# Mutating a minibinder against dUTPase

The target is dUTPase from *Limosilactobacillus equigenerosi*.

Target sequence: MDITKMLQATIRLDRAQLEGYDVMVGPTARKMNTMMQLNINLATWAKMLGWGDLRPVDHHVTADEKLNQGIRVLYWALLFSAQQQWTHLVVMDDERMNKIKAAKPVARVDDQAKLYLVMQQFLASAYYNHRQSDFQHAYRLIWKVLWVDLGMRDEAITTAFENYIQVREQQIPQD

Starting binder sequence: MNIGYGLQELVLKAEDKETLKLIFKLEMQVNKKREKKGVDDDDDDDDDDDDDDDVDAVKKFFYNGYQKIKKLL

A model of the two together, with the target as the first chain:
């Protein structure tokens, strides 16, 4: 699995979209929008995962749908890192990846709520207070949810990410 | 020339690990300049000897956040 390739594909897609949709919004506003999108997509993911459901509810959300929403969250986090010049925080070595993969799954409803709230607090602190370490923690927790709580293998994540990028590239107007 | 856009371009075009390491060092220098220019920033940059588990960091951060909320009440 090659996170550098995911990061590069993210930057490439963003630039193609800026040109293809003739985006006229400046870098500061685009970075703000990226954090907003990261926030929204993290909330959507939590809802799809059933976090915050105090009653048993069958949402009929498939494992592939949960993975694909996690890919959207990962995409926006990678893009934010590029816009903030924090890309050195997102490329992980094998030691770090194995450490994350060894973390415990979160299954209790109160632990899920804690995890969600802390992820949002980390992202808010990263954006408003320019805290590199807080962004890095939130970013690593995205991977923890993918690898541990969803049990996704590296190959599944890589394939889903590549498909997400390809679909988004194909949607760009060509003139 | 926007230094942030230029750094994105370098990352996009990096073809090997050694080039990427140089780009990351430049990126860290840019962030250090921002800290000096902006103020005595409280950016907690202790990644040199960082053995922190992200799960343990979640517990610590949640506890501190809870304590802040209590002070507001």
């Amino acid at each position: 699995m090659d996170i550098t390739k995911m990061l590069q594909a993210t930057i490439r897609l963003d630039r193609a979209q800026l040109e293809g949709y003739d985006v006229m919004v400046g870098p500061t506003a685009r970075k703000m929008n990226t954090m907003m999108q990261l926030n929204i997509n993290l909330a959507t993911w939590a809802k799809m995962l059933g976090w915050g459901d105090l009653r048993p509810v069958d949402h009929h959300v498939t494992a592939d749908e949960k993975l694909n929403q996690g890919i959207r969250v990962l995409y926006w986090a990678l893009l934010f890192s590029a816009q903030q010049q924090w890309t050195h925080l997102v490329v992980m070595d094998d030691e770090r990846m194995n450490k994350i993969k060894a973390a415990k799954p979160v299954a209790r409803v109160d632990d899920q709520a804690k995890l969600y709230l802390v992820m949002q607090q980390f992202l808010a602190s990263a954006y408003y207070n320019h805290r590199q370490s807080d962004f890095q923690h939130a970013y690593r927790l995205i991977w923890k949810v993918l690898w541990v709580d969803l049990g996704m293998r590296d190959e599944a994540i890589t394939t889903a990410f590549e498909n997400y990028i390809q679909v988004r590239e194909q949607q760009i107007p060509q003139d | 020339m926007n230094i942030g856009y230029g750094l994105q371009e370098l990352v996009l075009k990096a073809e090997d690990k050694e080039t990427l390491k140089l780009i990351f060092k430049l990126e860290m220098q840019v962030n250090k300049k921002r800290e000096k220019k902006g103020v005595d920033d409280d950016d907690d940059d202790d990644d040199d000897d960082d053995d922190d588990d992200d799960v343990d960091a979640v517990k610590k951060f949640f506890y501190n956040g809870y304590q802040k909320i209590k002070k507001l009440l």

All structures and binding effects here are computed rather than measured, so they may be mistaken.

## E27D

E27, on the binder's second helix, lies against target residues Q85 through H88 and hydrogen-bonds to both the backbone and side chains of T87 and H88. Set against the starting design, the E27D variant is predicted to bind far more weakly.

The variant cannot be placed reliably on the target. Aspartate keeps the charge but is one methylene shorter, which suggests that reach matters here. The starting design remains the current lead.

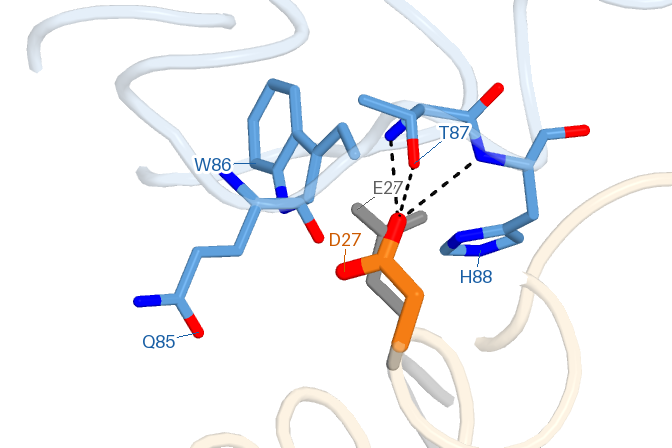
E27D beside target Q85, W86, T87 and H88, with the old side chain in gray, the new one in orange and target residues in blue. Each close-up shows one of several predicted models, with close polar atoms joined by dashes; the description keeps to bonds found in a majority of the models.

## Q8L

Binder Q8, on the first helix, touches target A82 and hydrogen-bonds to its backbone. With Q8L present, the binder's hold is expected to loosen.

Leucine touches target I11 and A82 but cannot make the hydrogen bond. Nearby, target R15 loses binder Y5 and picks up binder L12. The added nonpolar contact apparently does not repay these losses.

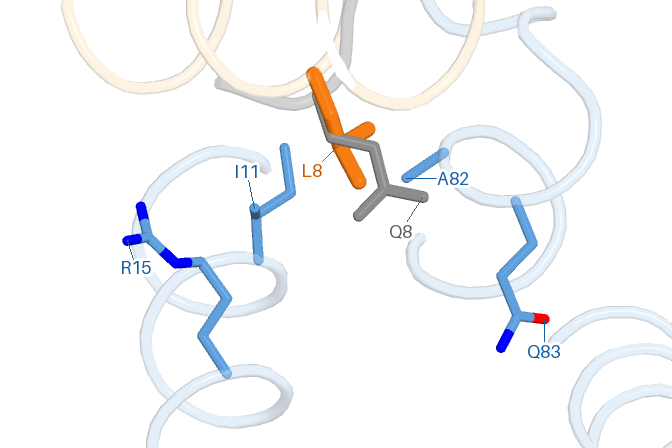
Q8L with target I11, R15, A82 and Q83.

## A14V+R34D+D44M

Binder A14, in a loop, makes a backbone hydrogen bond to target Q8. R34, on the second helix, hydrogen-bonds to target Q85 and the Q84 backbone, while loop residue D44 grazes target R131. Relative to the current lead, A14V+R34D+D44M sharply lowers predicted affinity.

No dependable bound structure emerges. Replacing a long, positive hydrogen-bond donor at position 34 with a short acid is a plausible cause, but the three effects cannot be separated.

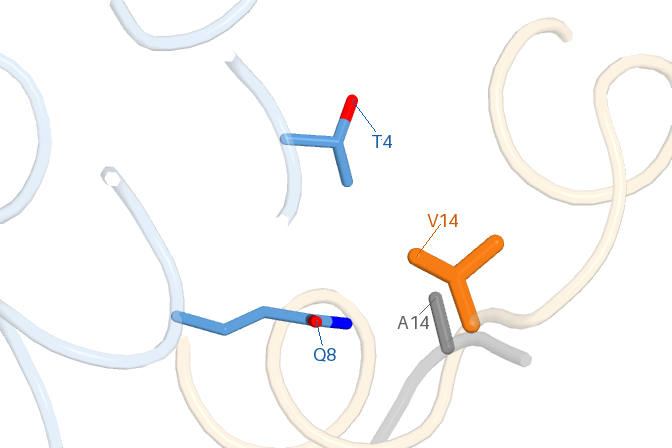
A14V with target T4 and Q8.

## K37L

K37, on the binder's second helix, has no lasting contact with the target. In the K37L variant, the modelled hold is much stronger.

Leucine makes no lasting contact either, but the binder shifts on the target. Binder Q8 now reaches target I11, binder L12 reaches target R15, and binder D41 hydrogen-bonds to target Q84. Binder E9 loses its salt bridge to target R15, and binder N31 its hydrogen bond to target W86. The benefit seems indirect, perhaps arising from how the helix and the following loop settle. This variant becomes the current lead.

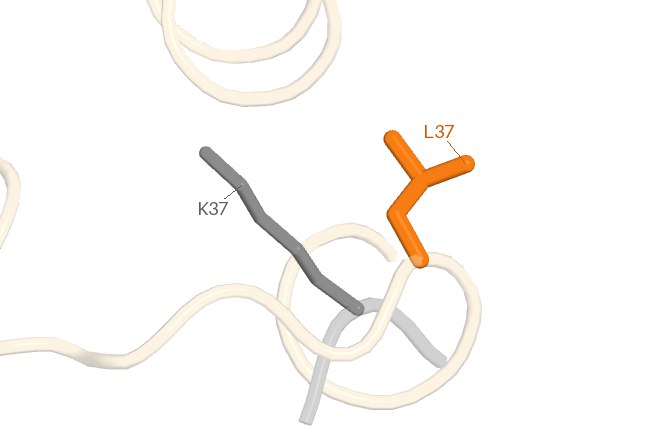
K37L, with no target residue near enough to draw.

## F24Q

Binder F24, on the second helix, rests its ring against target T87, H88 and V91. Compared with the current lead, F24Q shows far poorer predicted binding.

Glutamine keeps touching T87 and H88 and adds hydrogen bonds to T87, but loses V91. The binder also shifts, and its Q8 no longer touches target I11 or bonds to A82. New polar contacts appear to be a poor substitute for a broad hydrophobic ring.

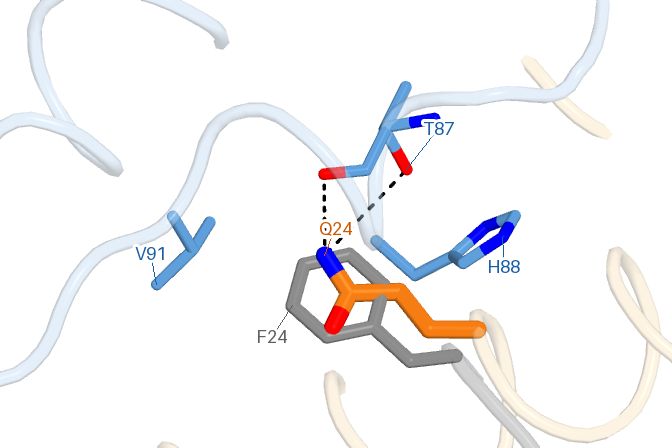
F24Q with target T87, H88 and V91.

## F24L+R34H+D42E

In the current lead, F24 covers target T87, H88 and V91, R34 hydrogen-bonds to target Q85, and loop residue D42 forms a salt bridge with target K31. Once F24L+R34H+D42E is introduced, the hold is predicted to loosen greatly.

The binding arrangement becomes uncertain. Each mutation looks fairly conservative, yet each changes the shape or reach of a contacting side chain, and any could contribute.

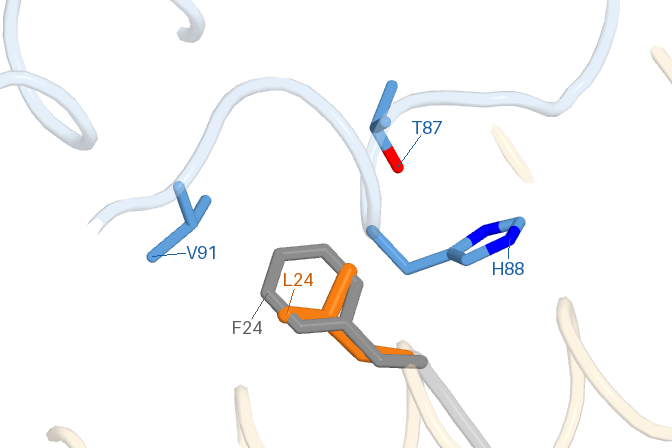
F24L with target T87, H88 and V91.

## F24N

This mutation puts a small amide in place of the binder ring that meets target T87, H88 and V91. With the current lead as the baseline, F24N greatly reduces computed affinity.

There is no trustworthy complex to inspect. Asparagine is polar like glutamine and shorter still, so it probably cannot cover the surface that phenylalanine does.

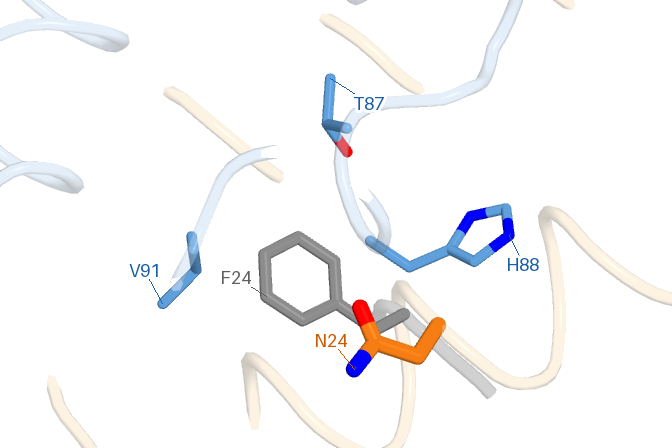
F24N with target T87, H88 and V91.

## E15K+M28K+K70L

Binder M28, on the second helix, leans on target H88. Neither E15, in a binder loop, nor K70, on the third helix, touches the target consistently. In the E15K+M28K+K70L variant, the predicted hold is essentially unchanged.

K28 still meets H88, presumably because lysine's hydrocarbon stem can stand in for methionine. Binder E9 regains its salt bridge to target R15 with no evident net benefit. These mutations are not carried forward.

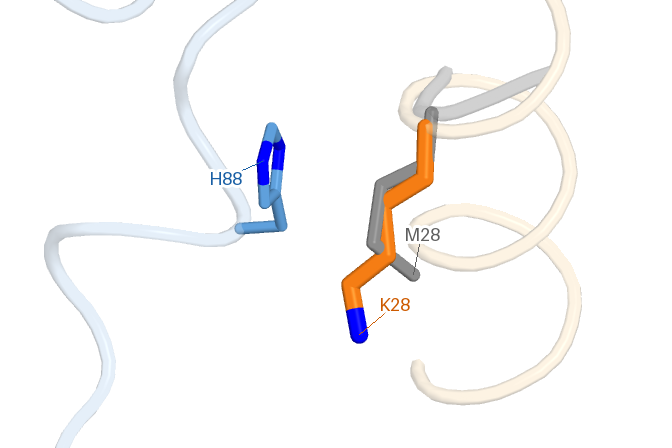
M28K with target H88.

## Y5E+L12A+M28K

On the binder's first helix, Y5 lies against target R15 and makes a backbone hydrogen bond to it, while L12 touches target Q8, I11, R12 and R15. Binder M28 contacts target H88. Set beside the current lead, Y5E+L12A+M28K is about equal in predicted binding.

E5 keeps the backbone bond, and K28 keeps its H88 contact. A12 touches target I11 and makes a backbone bond to R12. Binder Q8 loses target I11, and binder D42 loses its bridge to target K31. Large side chains at positions 5 and 12 seem dispensable, although opposing effects could be cancelling. The current lead stays.

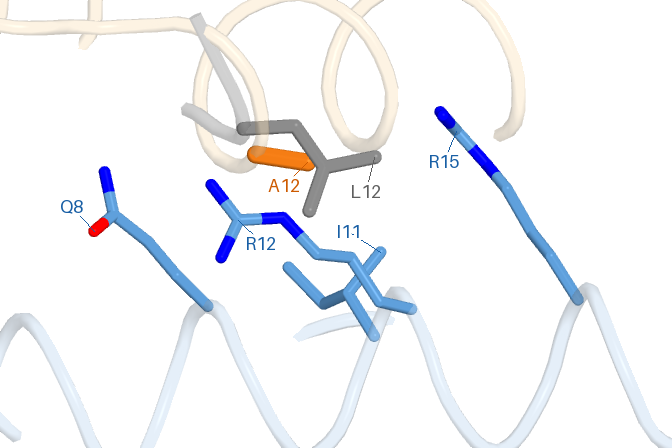
L12A with target Q8, I11, R12 and R15.

## Y5I+A14M+F24I

Binder Y5 contacts target R15, the A14 backbone bonds to target Q8, and F24 sits on target T87, H88 and V91. Against the current lead, Y5I+A14M+F24I lowers predicted affinity steeply.

The variant finds no convincing placement. Isoleucine is hydrophobic, but its branched shape may replace a flat ring poorly. That fits the other changes at position 24, though the accompanying mutations may share the blame.

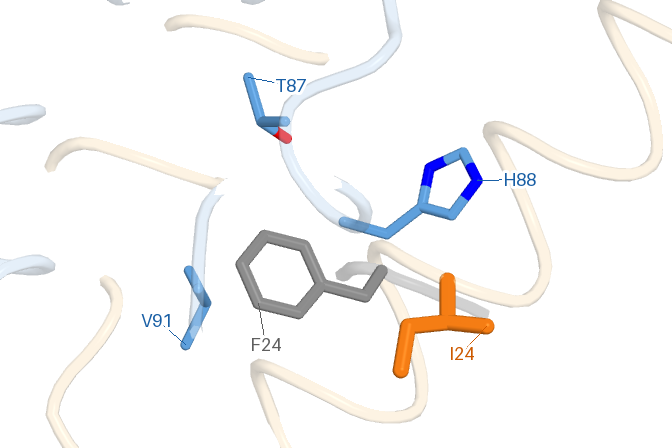
F24I with target T87, H88 and V91.

## F24Y

Here a hydroxyl is added to the binder ring that contacts target T87, H88 and V91. In the F24Y variant, the computed hold is weaker.

Tyrosine retains all of those partners, which may explain why it costs less than glutamine or asparagine. The remaining penalty could come from partly burying the hydroxyl, or from the lost salt bridge between binder D42 and target K31. That bridge also vanishes in Y5E+L12A+M28K without a net cost, so it is a doubtful explanation by itself.

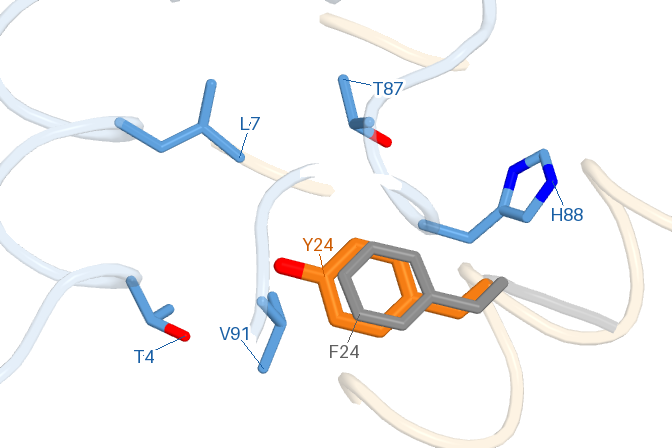
F24Y with target T4, L7, T87, H88 and V91.

## F24M+E27L+D41E

Binder F24 and E27 both engage target T87 and H88, the first through packing and the second also through hydrogen bonds. Loop residue D41 bonds to target Q84. When F24M+E27L+D41E is compared with the current lead, its predicted binding is far inferior.

The modelled complex is too uncertain to read. Leucine cannot reproduce glutamate's side-chain hydrogen bonds, and methionine lacks the ring, so both are reasonable suspects.

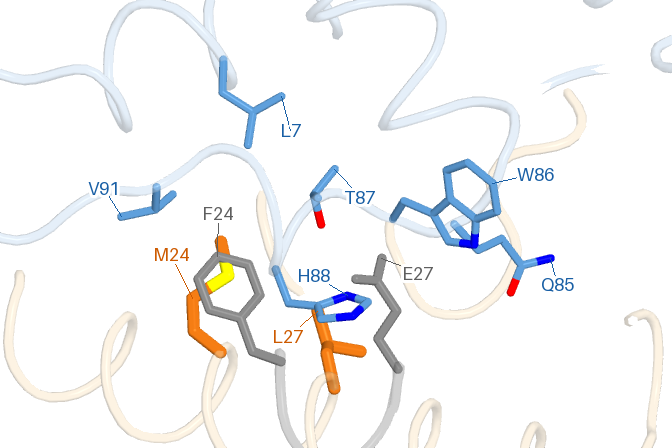
E27L and F24M with target L7, Q85, W86, T87, H88 and V91.

## D41E

On its own, D41E lengthens the binder loop acid that hydrogen-bonds to target Q84. With this mutation in place, the hold is expected to stay about the same.

E41 keeps the Q84 bond and also touches and hydrogen-bonds to target H130. Extra polar contacts may earn little when they replace bonds to water. The result also points to F24M, E27L or both as the source of the preceding loss. D41E is not kept.

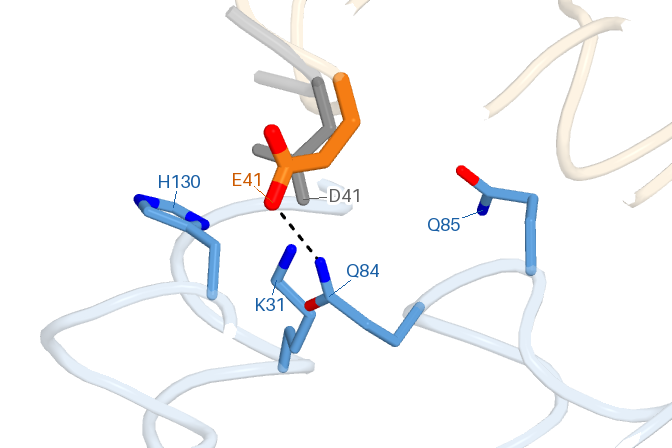
D41E with target K31, Q84, Q85 and H130.

## A14P+R34L+D45S

Binder A14 bonds through its backbone to target Q8, R34 bonds to target Q85, and loop residue D45 has no regular target partner. Taking the current lead as the reference, A14P+R34L+D45S cuts predicted affinity severely.

No reliable binding geometry is found. Proline removes a backbone NH and constrains the loop, while leucine removes arginine's hydrogen-bonding group. Either could matter, but neither is tested alone.

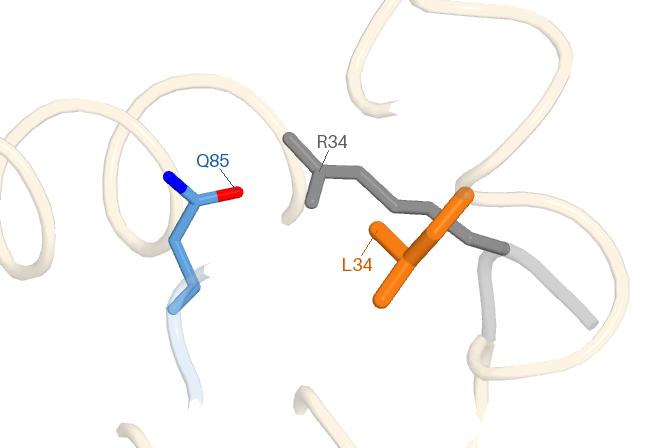
R34L with target Q85, shown with the variant laid onto the earlier design's pose.

## L12M+E27D+D41N

Binder L12 touches target Q8, I11, R12 and R15, E27 bonds to target T87 and H88, and D41 bonds to target Q84. In the L12M+E27D+D41N variant, the predicted hold is much weaker.

M12 retains target I11 and R12, and N41 bonds to the Q84 backbone. D27 still hydrogen-bonds to T87 and H88, but its packing shrinks to target Q85 alone. Given the result for E27D by itself, the shorter acid is the likely cause: it can form the bonds without fitting as closely.

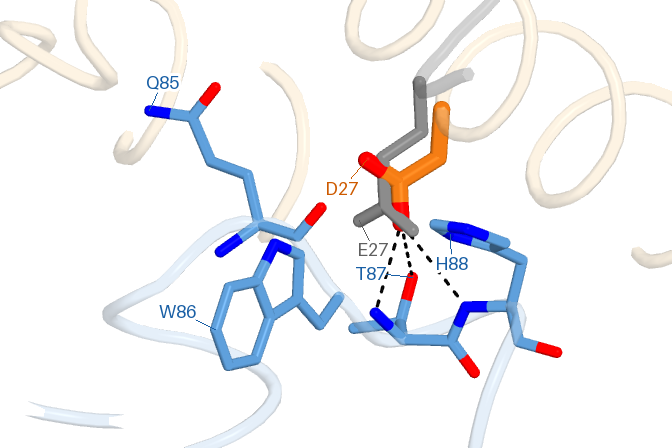
E27D with target Q85, W86, T87 and H88.

## E27D+M28I+D41F

Binder E27 spans target Q85 through H88, its neighbor M28 touches H88, and D41 bonds to target Q84. Weighed against the current lead, E27D+M28I+D41F is computed to bind far less well.

D27 keeps its hydrogen bonds but no longer packs against target W86 or T87. I28 still meets H88, F41 finds no stable partner, and binder L12 loses target Q8 and R15. New contacts from binder N31 and D40 do not rescue the variant. Shortening residue 27 is again the simplest explanation.

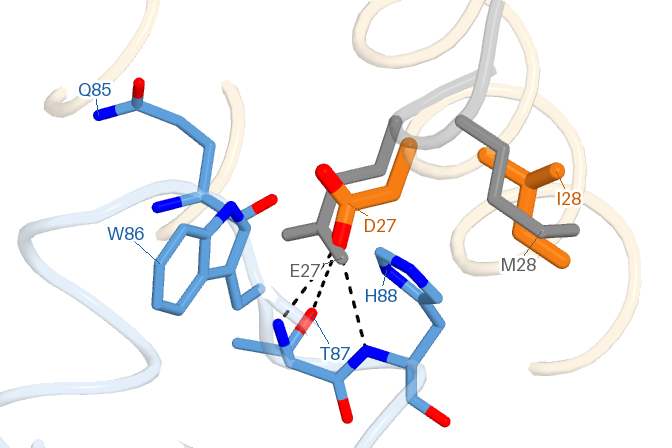
E27D and M28I with target Q85, W86, T87 and H88.

## E9K

E9, on the binder's first helix, only brushes target R15 in the current lead. With E9K present, the hold is predicted to loosen dramatically.

K9 also just brushes R15, but the binder shifts. Its Q8 loses target I11, its L12 loses target R15, and its D41 loses target Q84, while the third helix gains contacts with target Q121 and F122. Repulsion between lysine and R15 is a plausible trigger, since charges act without close contact.

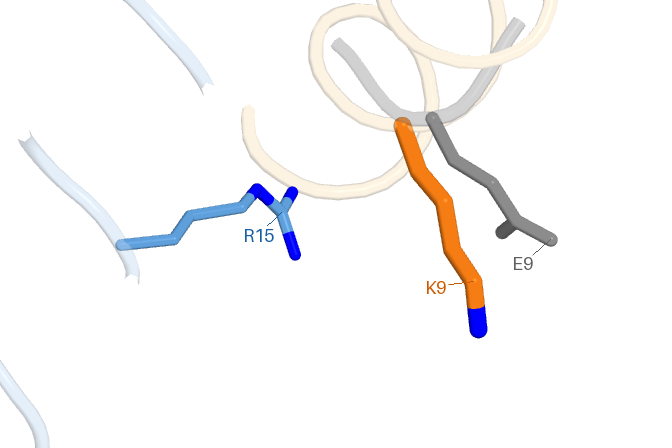
E9K with target R15.

## L12V+D41Q+D45N

Binder L12 lies against target Q8, I11, R12 and R15. In the binder's acidic loop, D41 bonds to target Q84 and D45 makes no persistent contact. With the current lead as the baseline, L12V+D41Q+D45N raises predicted affinity.

V12 keeps target I11 and R12. Q41 hydrogen-bonds to target Q84 and the Q83 backbone and nestles against Q84 and Q85, while N45 skims target P27 and T28. The closer fit of Q41 or the loop's reduced negative charge may help, but no single mutation can be credited. This variant becomes the current lead.

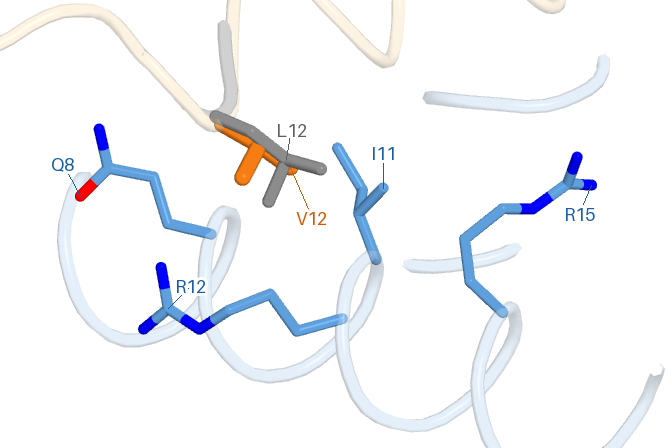
L12V with target Q8, I11, R12 and R15.

## The final design: L12V+K37L+D41Q+D45N

The best design overall combines K37L with L12V+D41Q+D45N. It is predicted to bind far better than the starting design, and its interface is modelled with confidence.

Final binder sequence: MNIGYGLQELVVKAEDKETLKLIFKLEMQVNKKREKLGVDQDDDNDDDDDDDDDVDAVKKFFYNGYQKIKKLL

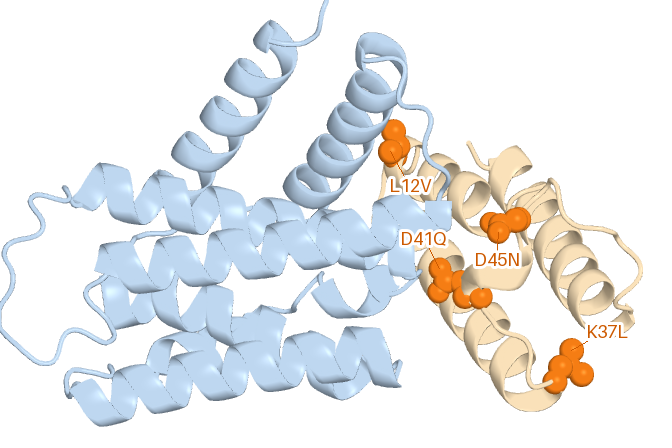
The whole final complex, with the target in pale blue, the binder in pale orange and side chains that differ from the start as orange spheres.

## What this target wants from a binder

The predictions favor an interface centered on binder F24 and E27. Position 24 prefers a nonpolar aromatic ring against target T87, H88 and V91, and even tyrosine falls short. Position 27 prefers glutamate, which both hydrogen-bonds to target T87 and H88 and fits against the adjoining residues. Small amides at 24 and aspartate at 27 are best avoided.

On the first helix, the predictions favor glutamine over leucine at position 8, near target A82, and disfavor lysine at position 9, near target R15. Binder positions 5, 12 and 28 look more tolerant, although that evidence comes from combined mutations. Keeping binder A14 and R34 is prudent, because every variant that changes them is predicted to fare much worse, though neither is changed alone.

Leucine is favored over lysine at position 37 even without a steady target contact. In the following loop, the best design uses a neutral glutamine at 41 against target Q83 through Q85 and retains D42 opposite target K31. Across the interface, the predictions reward suitable shape, reach and charge more consistently than additional hydrogen bonds.